Designing a nanobody against a phage helix-turn-helix protein

The target is a helix-turn-helix domain containing protein from an uncultured Caudovirales phage.

Target sequence: MGKLLKQIEATPVNGGGLKSTVDLAIQSMQGEDREDLVCALRNPTISASVISQVLKENDCNISRTAILRWRNREGI

Starting nanobody, numbered sequentially rather than by an antibody scheme: QVQLQESGGGLVQAGGSLRLSCAASGSILHYGFPTWYRQAPGKQREWVATMYTPGVILYASSVEGRFTLSRDNAKNTVYLQMNSLKPEDTAVYYCNLRQGSDSYWGQGTQVTVSS

A model of the two together, with the target as the first chain:
């Protein structure tokens, strides 16, 4: 087993260290935009496709599928 | 009609640890943005940390690496674990919950770090 694989196996994976592309987008935003995004993500009546489209129009390229996976992980 | 109650403040020596708690009435922690602020005597209130999601928690640079914000949904409680405390961390710590245009505050809990 090579050095790279041993390093991969030794690298911790826990809930505190796991970041999705959606989490990174939230982290990169500021102020009211960050809170507005989280509120929209948590609102199941707002479609993932609409959120994805609005994010892309604002230079944030997050797929519908990434949003759906994020919602599933968060229990939305 | 949310009420927030802070606890866990006190006197501690530099290098020590404290855990602050902020208990909410009702189940609104999931829907809001739990935040801690602090205010030292004669200074402006300063932001300490906000939980946007369990995966996105942001800290002021002065506390990053030393403070950890966490949540217990079953108890409707947010915790601020404060390690490696310094005298400059001495302040009244306030729990705040923002939800839409609403903002709810606790009464504050005093943290005093002696040198």

All structures and binding changes here come from a computational model that evaluates predicted interfaces, not from measurement.

Problem 1. The starting nanobody receives Phe33Tyr + Leu58Tyr. Its Phe33, in CDR1, rests against target Glu35, Val38 and Cys39, while Leu58, in CDR2, touches target Gln27. How does the design fare? Solution: It scores below the start and has no reliable pose. Added bulk may disturb the fit, but neither substitution can be blamed individually.

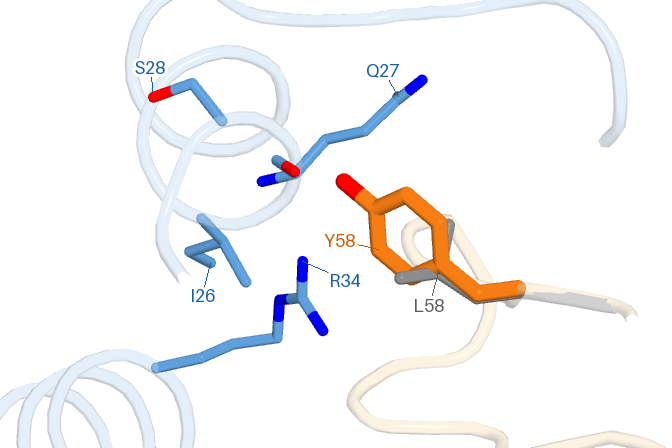
Leu58Tyr overlaid on the earlier pose near target Gln27 and Arg34, with the old side chain gray, the new one orange and target residues blue. The close-ups each come from a single predicted structure, whose polar contacts are dashed; the discussion ignores those that don't recur across predictions.

Problem 2. Binder Tyr52, in CDR2, hydrogen-bonds to target Arg34, lies against Arg34 and Glu35, and bonds through its backbone to Arg42. What follows from Phe33His + Tyr52Glu + Leu58Ile? Solution: Predicted affinity is lower than for the start, and the binding mode is uncertain. Glutamate might suit Arg34, but it sacrifices an aromatic face and could repel Glu35. The other substitutions may also contribute.

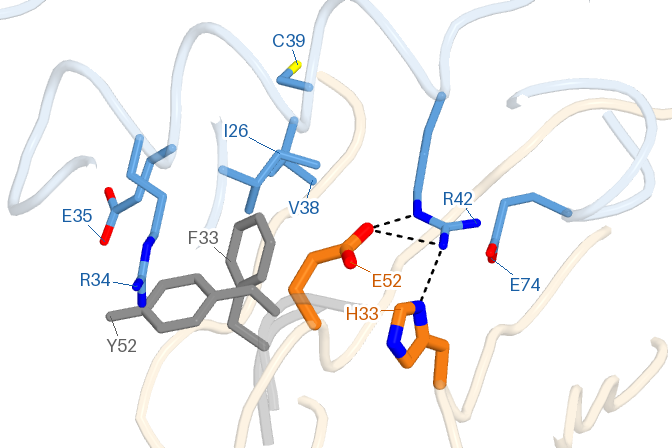
Tyr52Glu and Phe33His with target Arg34, Glu35, Val38 and Cys39.

Problem 3. Phe33Arg alone puts a positive charge in place of the binder ring that covers target Glu35, Val38 and Cys39. What happens? Solution: The design underperforms in silico, with no dependable pose. Despite the nearby glutamate, the largely nonpolar Val38 and Cys39 patch probably prefers a ring to a flexible, charged chain.

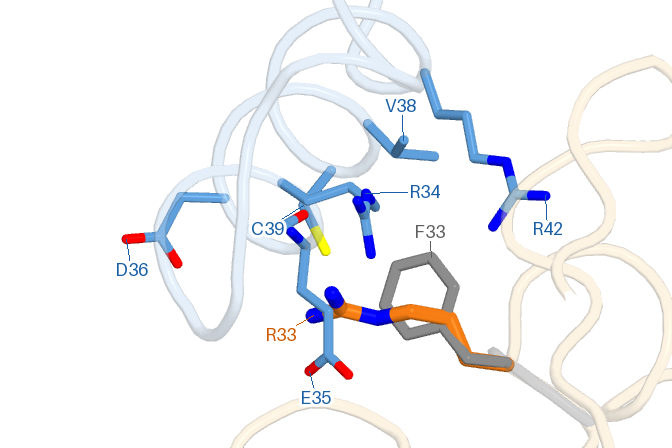
Phe33Arg overlaid on the earlier pose beside target Glu35, Val38 and Cys39.

Problem 4. Binder Gly32, in CDR1, only grazes target Arg42. What does Gly32Ser do? Solution: It scores below the running best, still the start, and cannot be placed confidently. So faint a contact explains little, though the loop may need glycine's backbone freedom.

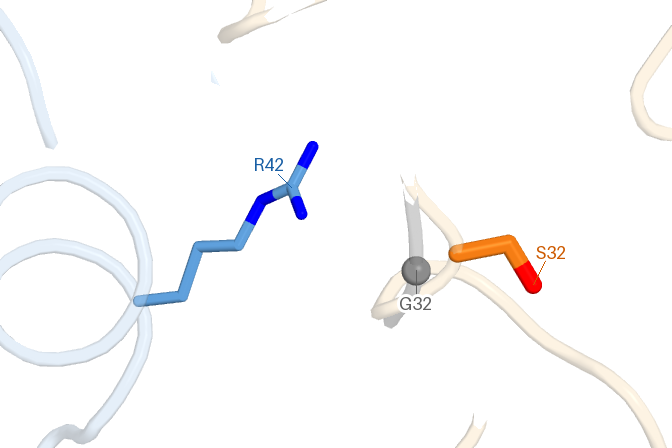
Gly32Ser overlaid on the earlier pose near target Arg42.

Problem 5. Tyr52Phe keeps the binder's ring against target Arg34 and Glu35 but removes the hydroxyl that can bond to Arg34. What is the effect? Solution: Predicted affinity is lower, and the pose is unresolved. A plain phenyl ring may be too small or too nonpolar for this charged site.

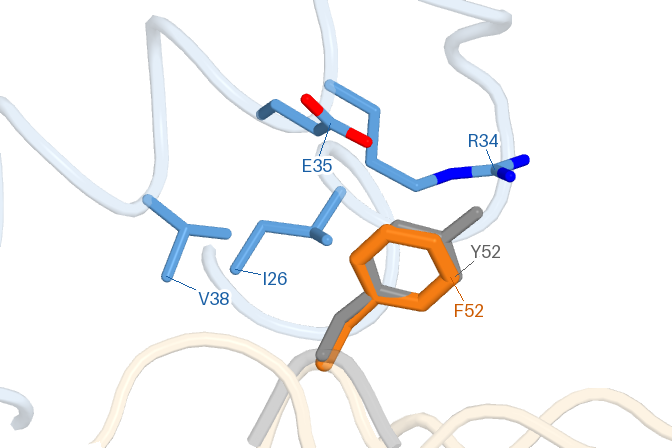
Tyr52Phe among target Ile26, Arg34, Glu35 and Val38.

Problem 6. Binder Arg98, in CDR3, forms a salt bridge with target Glu35. How does Gly32Ser + Tyr52Arg + Arg98Leu, which also alters the residues by target Arg42 and Arg34, compare? Solution: It underperforms the start in silico and yields no trustworthy pose. Leucine cannot keep the salt bridge, the new arginine could repel Arg34, and Gly32Ser is unfavorable even alone.

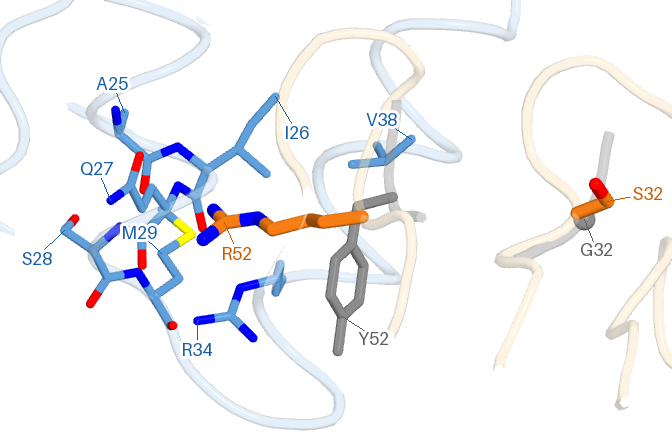
Tyr52Arg and Gly32Ser overlaid on the earlier pose, with target Ile26, Arg34 and Val38.

Problem 7. Leu58Glu makes the binder's nonpolar contact with target Gln27 acidic. How does it score? Solution: It scores above the start and becomes the running best. Glu58 forms a salt bridge with target Arg34, the likely source of the gain. Binder Thr53 adds a hydrogen bond to target Asp23, and framework Arg71 pairs with target Glu74, although Tyr52 loses its hydrogen bond to Arg34.

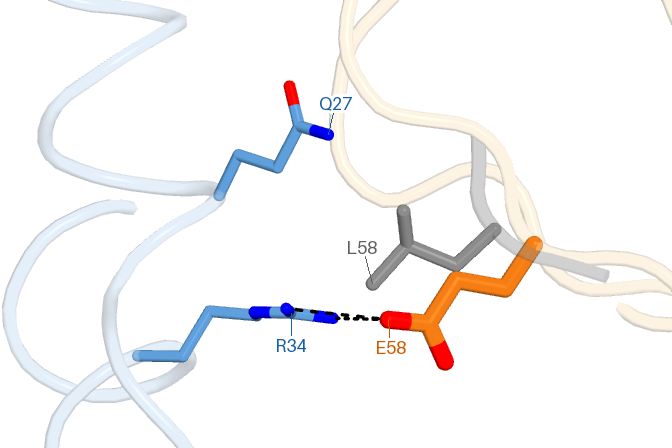
Leu58Glu with target Gln27 and Arg34.

Problem 8. With Glu58 retained, binder Tyr52 lies against target Arg34 and Glu35, and Pro54, in CDR2, against target Glu74. What comes of Tyr52Trp + Pro54Lys? Solution: Predicted affinity is far lower, with no credible pose. Lysine could complement Glu74, but losing proline may loosen the loop. Tryptophan's own effect is not isolated.

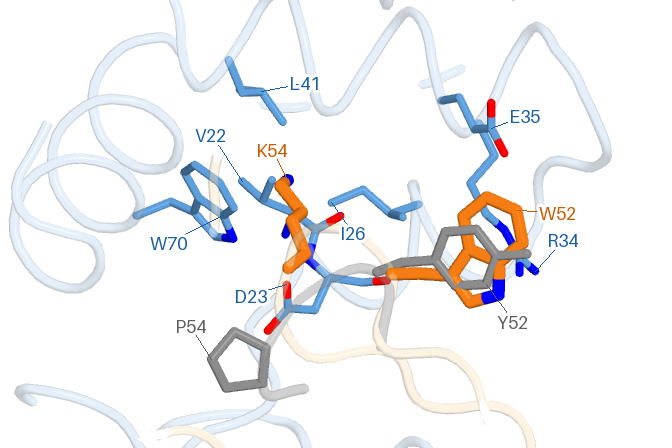
Tyr52Trp and Pro54Lys overlaid on the earlier pose, with target Asp23, Ile26, Arg34 and Trp70.

Problem 9. Phe33Val + Pro54Lys shrinks the binder side chain over target Val38 and Cys39 and replaces the proline beside target Glu74. What is the result? Solution: The design scores far below the running best, its placement uncertain. Valine probably covers too little surface. Pro54Lys, shared with design 8, is also suspect, though untested alone.

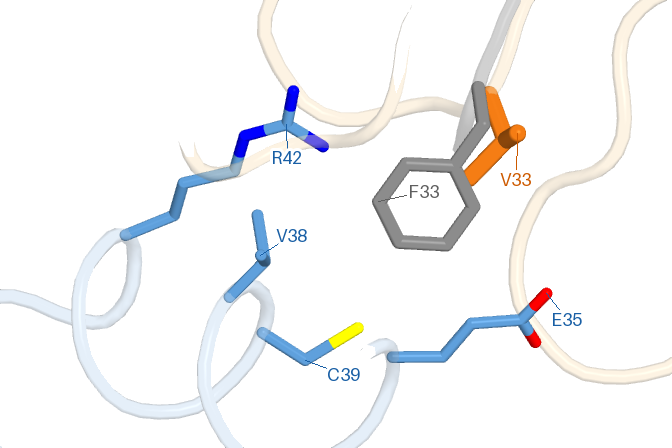
Phe33Val overlaid on the earlier pose near target Glu35, Val38 and Cys39.

Problem 10. Binder His30, in CDR1, has no consistent target contact, and Gly55, in CDR2, just brushes target Leu18, Lys19 and Asp23. How does His30Asn + Gly55Ala fare? Solution: It outperforms the running best in silico, and both substitutions carry forward. Asn30 hydrogen-bonds through its backbone to target Arg42 and also bonds to the backbone of target Gly75, while Ala55 nestles against Lys19 and Asp23. Binder Tyr31 reaches target Pro44, Tyr52 reaches Val38, and Arg98 adds a salt bridge to Asp36. Binder Gly32 loses a backbone bond to Arg42, and Thr53 leaves Val38. Either substitution, or both, may improve the fit.

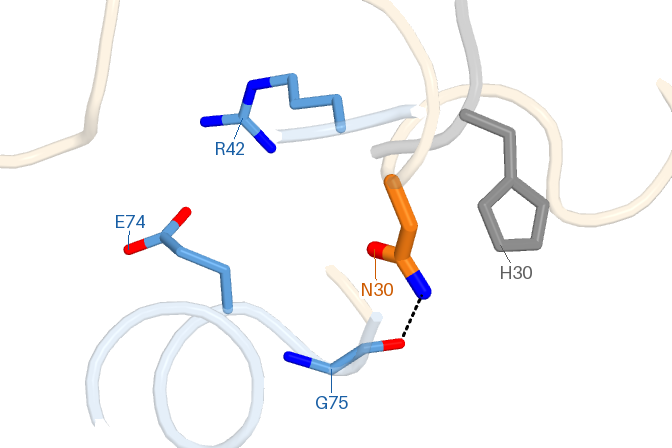
His30Asn with target Arg42, Glu74 and Gly75, the old binder overlaid on the new pose.

Problem 11. Binder Gly100, in CDR3, scarcely meets target Cys39. What does Gly100Ile change? Solution: Predicted affinity is lower. Ile100 finds no lasting contact, and the binder loses its Asn30 bond to target Gly75, its Tyr31 contact with Pro44 and its Tyr52 contact with Val38. Gly32 regains Arg42, Tyr52 regains Glu35 and Thr53 regains Val38. The bulky side chain may shift the binder toward its earlier pose.

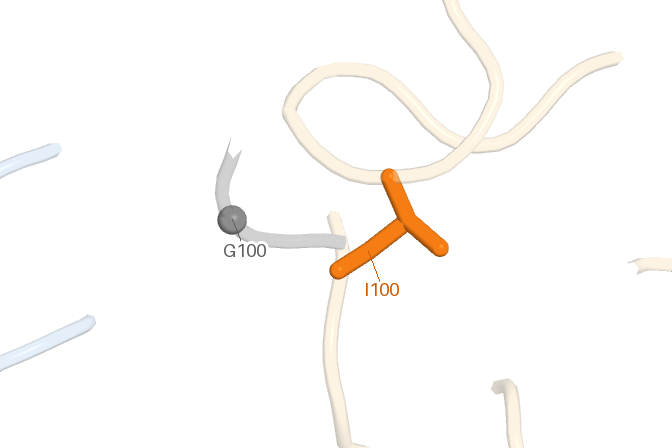
Gly100Ile, with no target residue close enough to draw.

Problem 12. In CDR1, binder Leu29 skims target Arg42 and Tyr31 rests on Pro44 and Ile76. In CDR2, Thr53 bonds to target Asp23 and touches Trp70. What about Leu29Phe + Tyr31Arg + Thr53Gln? Solution: This design underperforms badly in silico and lacks a reliable pose. Arginine seems ill suited to a nonpolar patch, and glutamine may be too long for threonine's niche, but their effects cannot be separated.

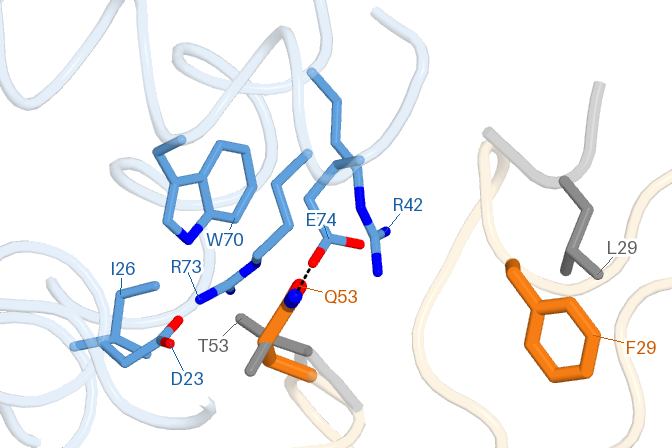
Thr53Gln and Leu29Phe with target Asp23, Arg42 and Trp70.

Problem 13. Binder Tyr52 now lies against target Arg34 and Val38, while Glu58 pairs with Arg34. Where does Tyr52Trp + Glu58Leu land? Solution: It scores far below the running best, with its pose in doubt. Restoring leucine leaves position 58 no polar group for Arg34, a plausible cause given design 7. Tryptophan again goes untested alone.

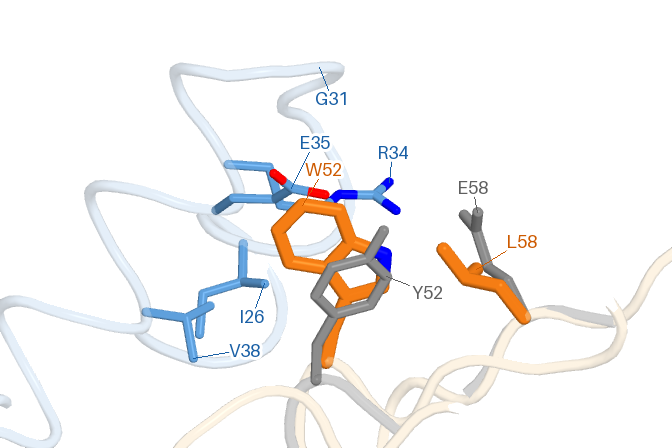
Tyr52Trp and Glu58Leu overlaid on the earlier pose near target Ile26, Arg34 and Val38.

Problem 14. Binder Arg98 bridges to target Glu35 and Asp36 and touches Cys39. What happens with Leu29Asn + Tyr31Leu + Arg98Tyr, which also changes the residues by target Arg42, Pro44 and Ile76? Solution: Predicted affinity is much lower, and no clear binding mode emerges. Removing the charge facing the acidic pair is probably costly, and leucine may cover less than Tyr31 does.

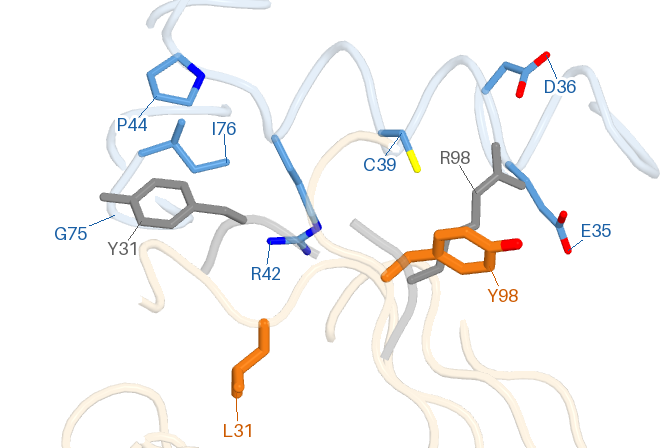
Tyr31Leu and Arg98Tyr overlaid on the earlier pose, with target Glu35, Asp36, Pro44 and Ile76.

Problem 15. Binder Leu29 grazes target Arg42, Asn30 bonds to Arg42 and Gly75, and Ala55 sits against Lys19 and Asp23. How does Leu29Ala + Asn30His + Ala55Arg compare? Solution: It scores well below the running best and cannot be positioned reliably. Histidine may forfeit the Gly75 bond, while arginine could crowd its site or repel Lys19.

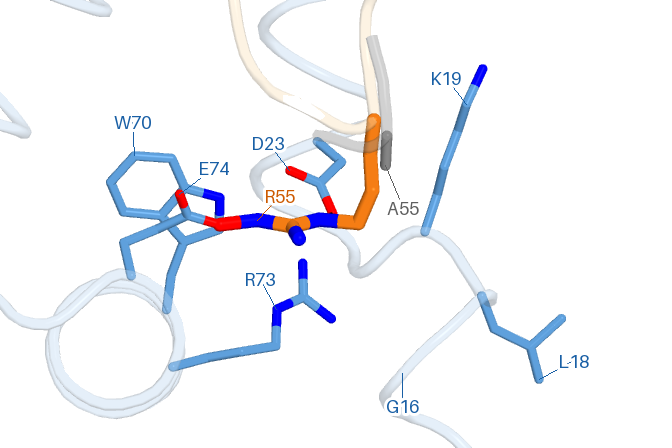
Ala55Arg near target Leu18, Lys19, Asp23 and Trp70.

Problem 16. Binder Phe33 covers target Glu35, Val38 and Cys39, Tyr52 lies against Arg34 and Val38, and Glu58 pairs with Arg34. What does Phe33Tyr + Tyr52Trp + Glu58Ser yield? Solution: It outperforms the running best in silico and replaces it. Trp52 spreads across target Ile26, Arg34, Glu35 and Val38, keeping the backbone bond to Arg42. Tyr33 stays on Val38 and Cys39, and Ser58 hydrogen-bonds to Arg34. Binder Asn30 also rests on target Gly75, while Ala55 leaves Asp23. Tyr33 and Trp52 both appear in earlier, lower-scoring designs, so context seems to matter. Small, polar serine may make room for tryptophan while still engaging Arg34, but no substitution earns the credit alone.

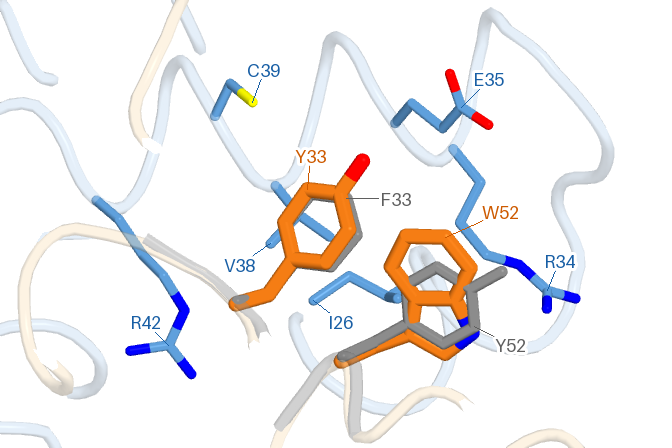
Tyr52Trp and Phe33Tyr with target Ile26, Arg34, Glu35, Val38 and Cys39.

Design 16 is the overall best, carrying His30Asn + Phe33Tyr + Tyr52Trp + Gly55Ala + Leu58Ser. It scores far above the start, with a moderately confident predicted interface.

Final sequence: QVQLQESGGGLVQAGGSLRLSCAASGSILNYGYPTWYRQAPGKQREWVATMWTPAVISYASSVEGRFTLSRDNAKNTVYLQMNSLKPEDTAVYYCNLRQGSDSYWGQGTQVTVSS

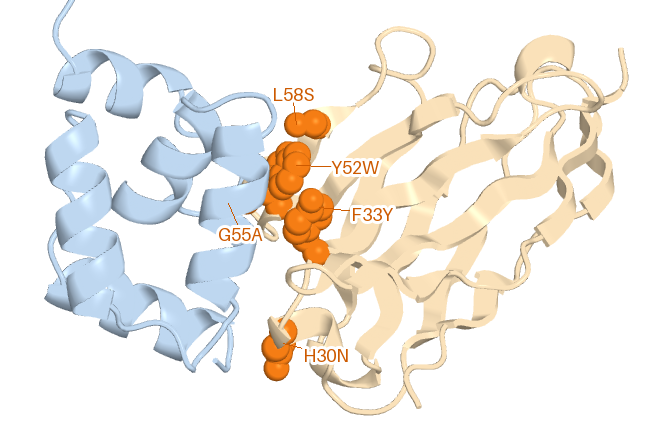
The final complex, with the target pale blue, the binder pale orange and side chains that differ from the start as orange spheres.

The predictions favor aromatic binder residues at 33 and 52, covering the target surface around Ile26, Arg34, Val38 and Cys39, with tryptophan at 52 succeeding only alongside Tyr33 and Ser58. Position 58 does best with a polar partner for target Arg34, and Arg98 supplies the positive charge for target Glu35. Around this core, the best design has Asn30 by target Arg42 and Gly75, Tyr31 on Pro44 and Ile76, Thr53 by Asp23 and Trp70, a small Ala55 against Lys19, and Val56 on Asp23 and Gln27.

The predictions disfavor arginine at binder position 33, phenylalanine at 52, and the replacements tried for Gly32 and Gly100. With less certainty, since these changes come only in combinations, they also argue against charge at 52, long basic side chains at 31, 54 or 55, nonpolar residues at 58, and losing Arg98.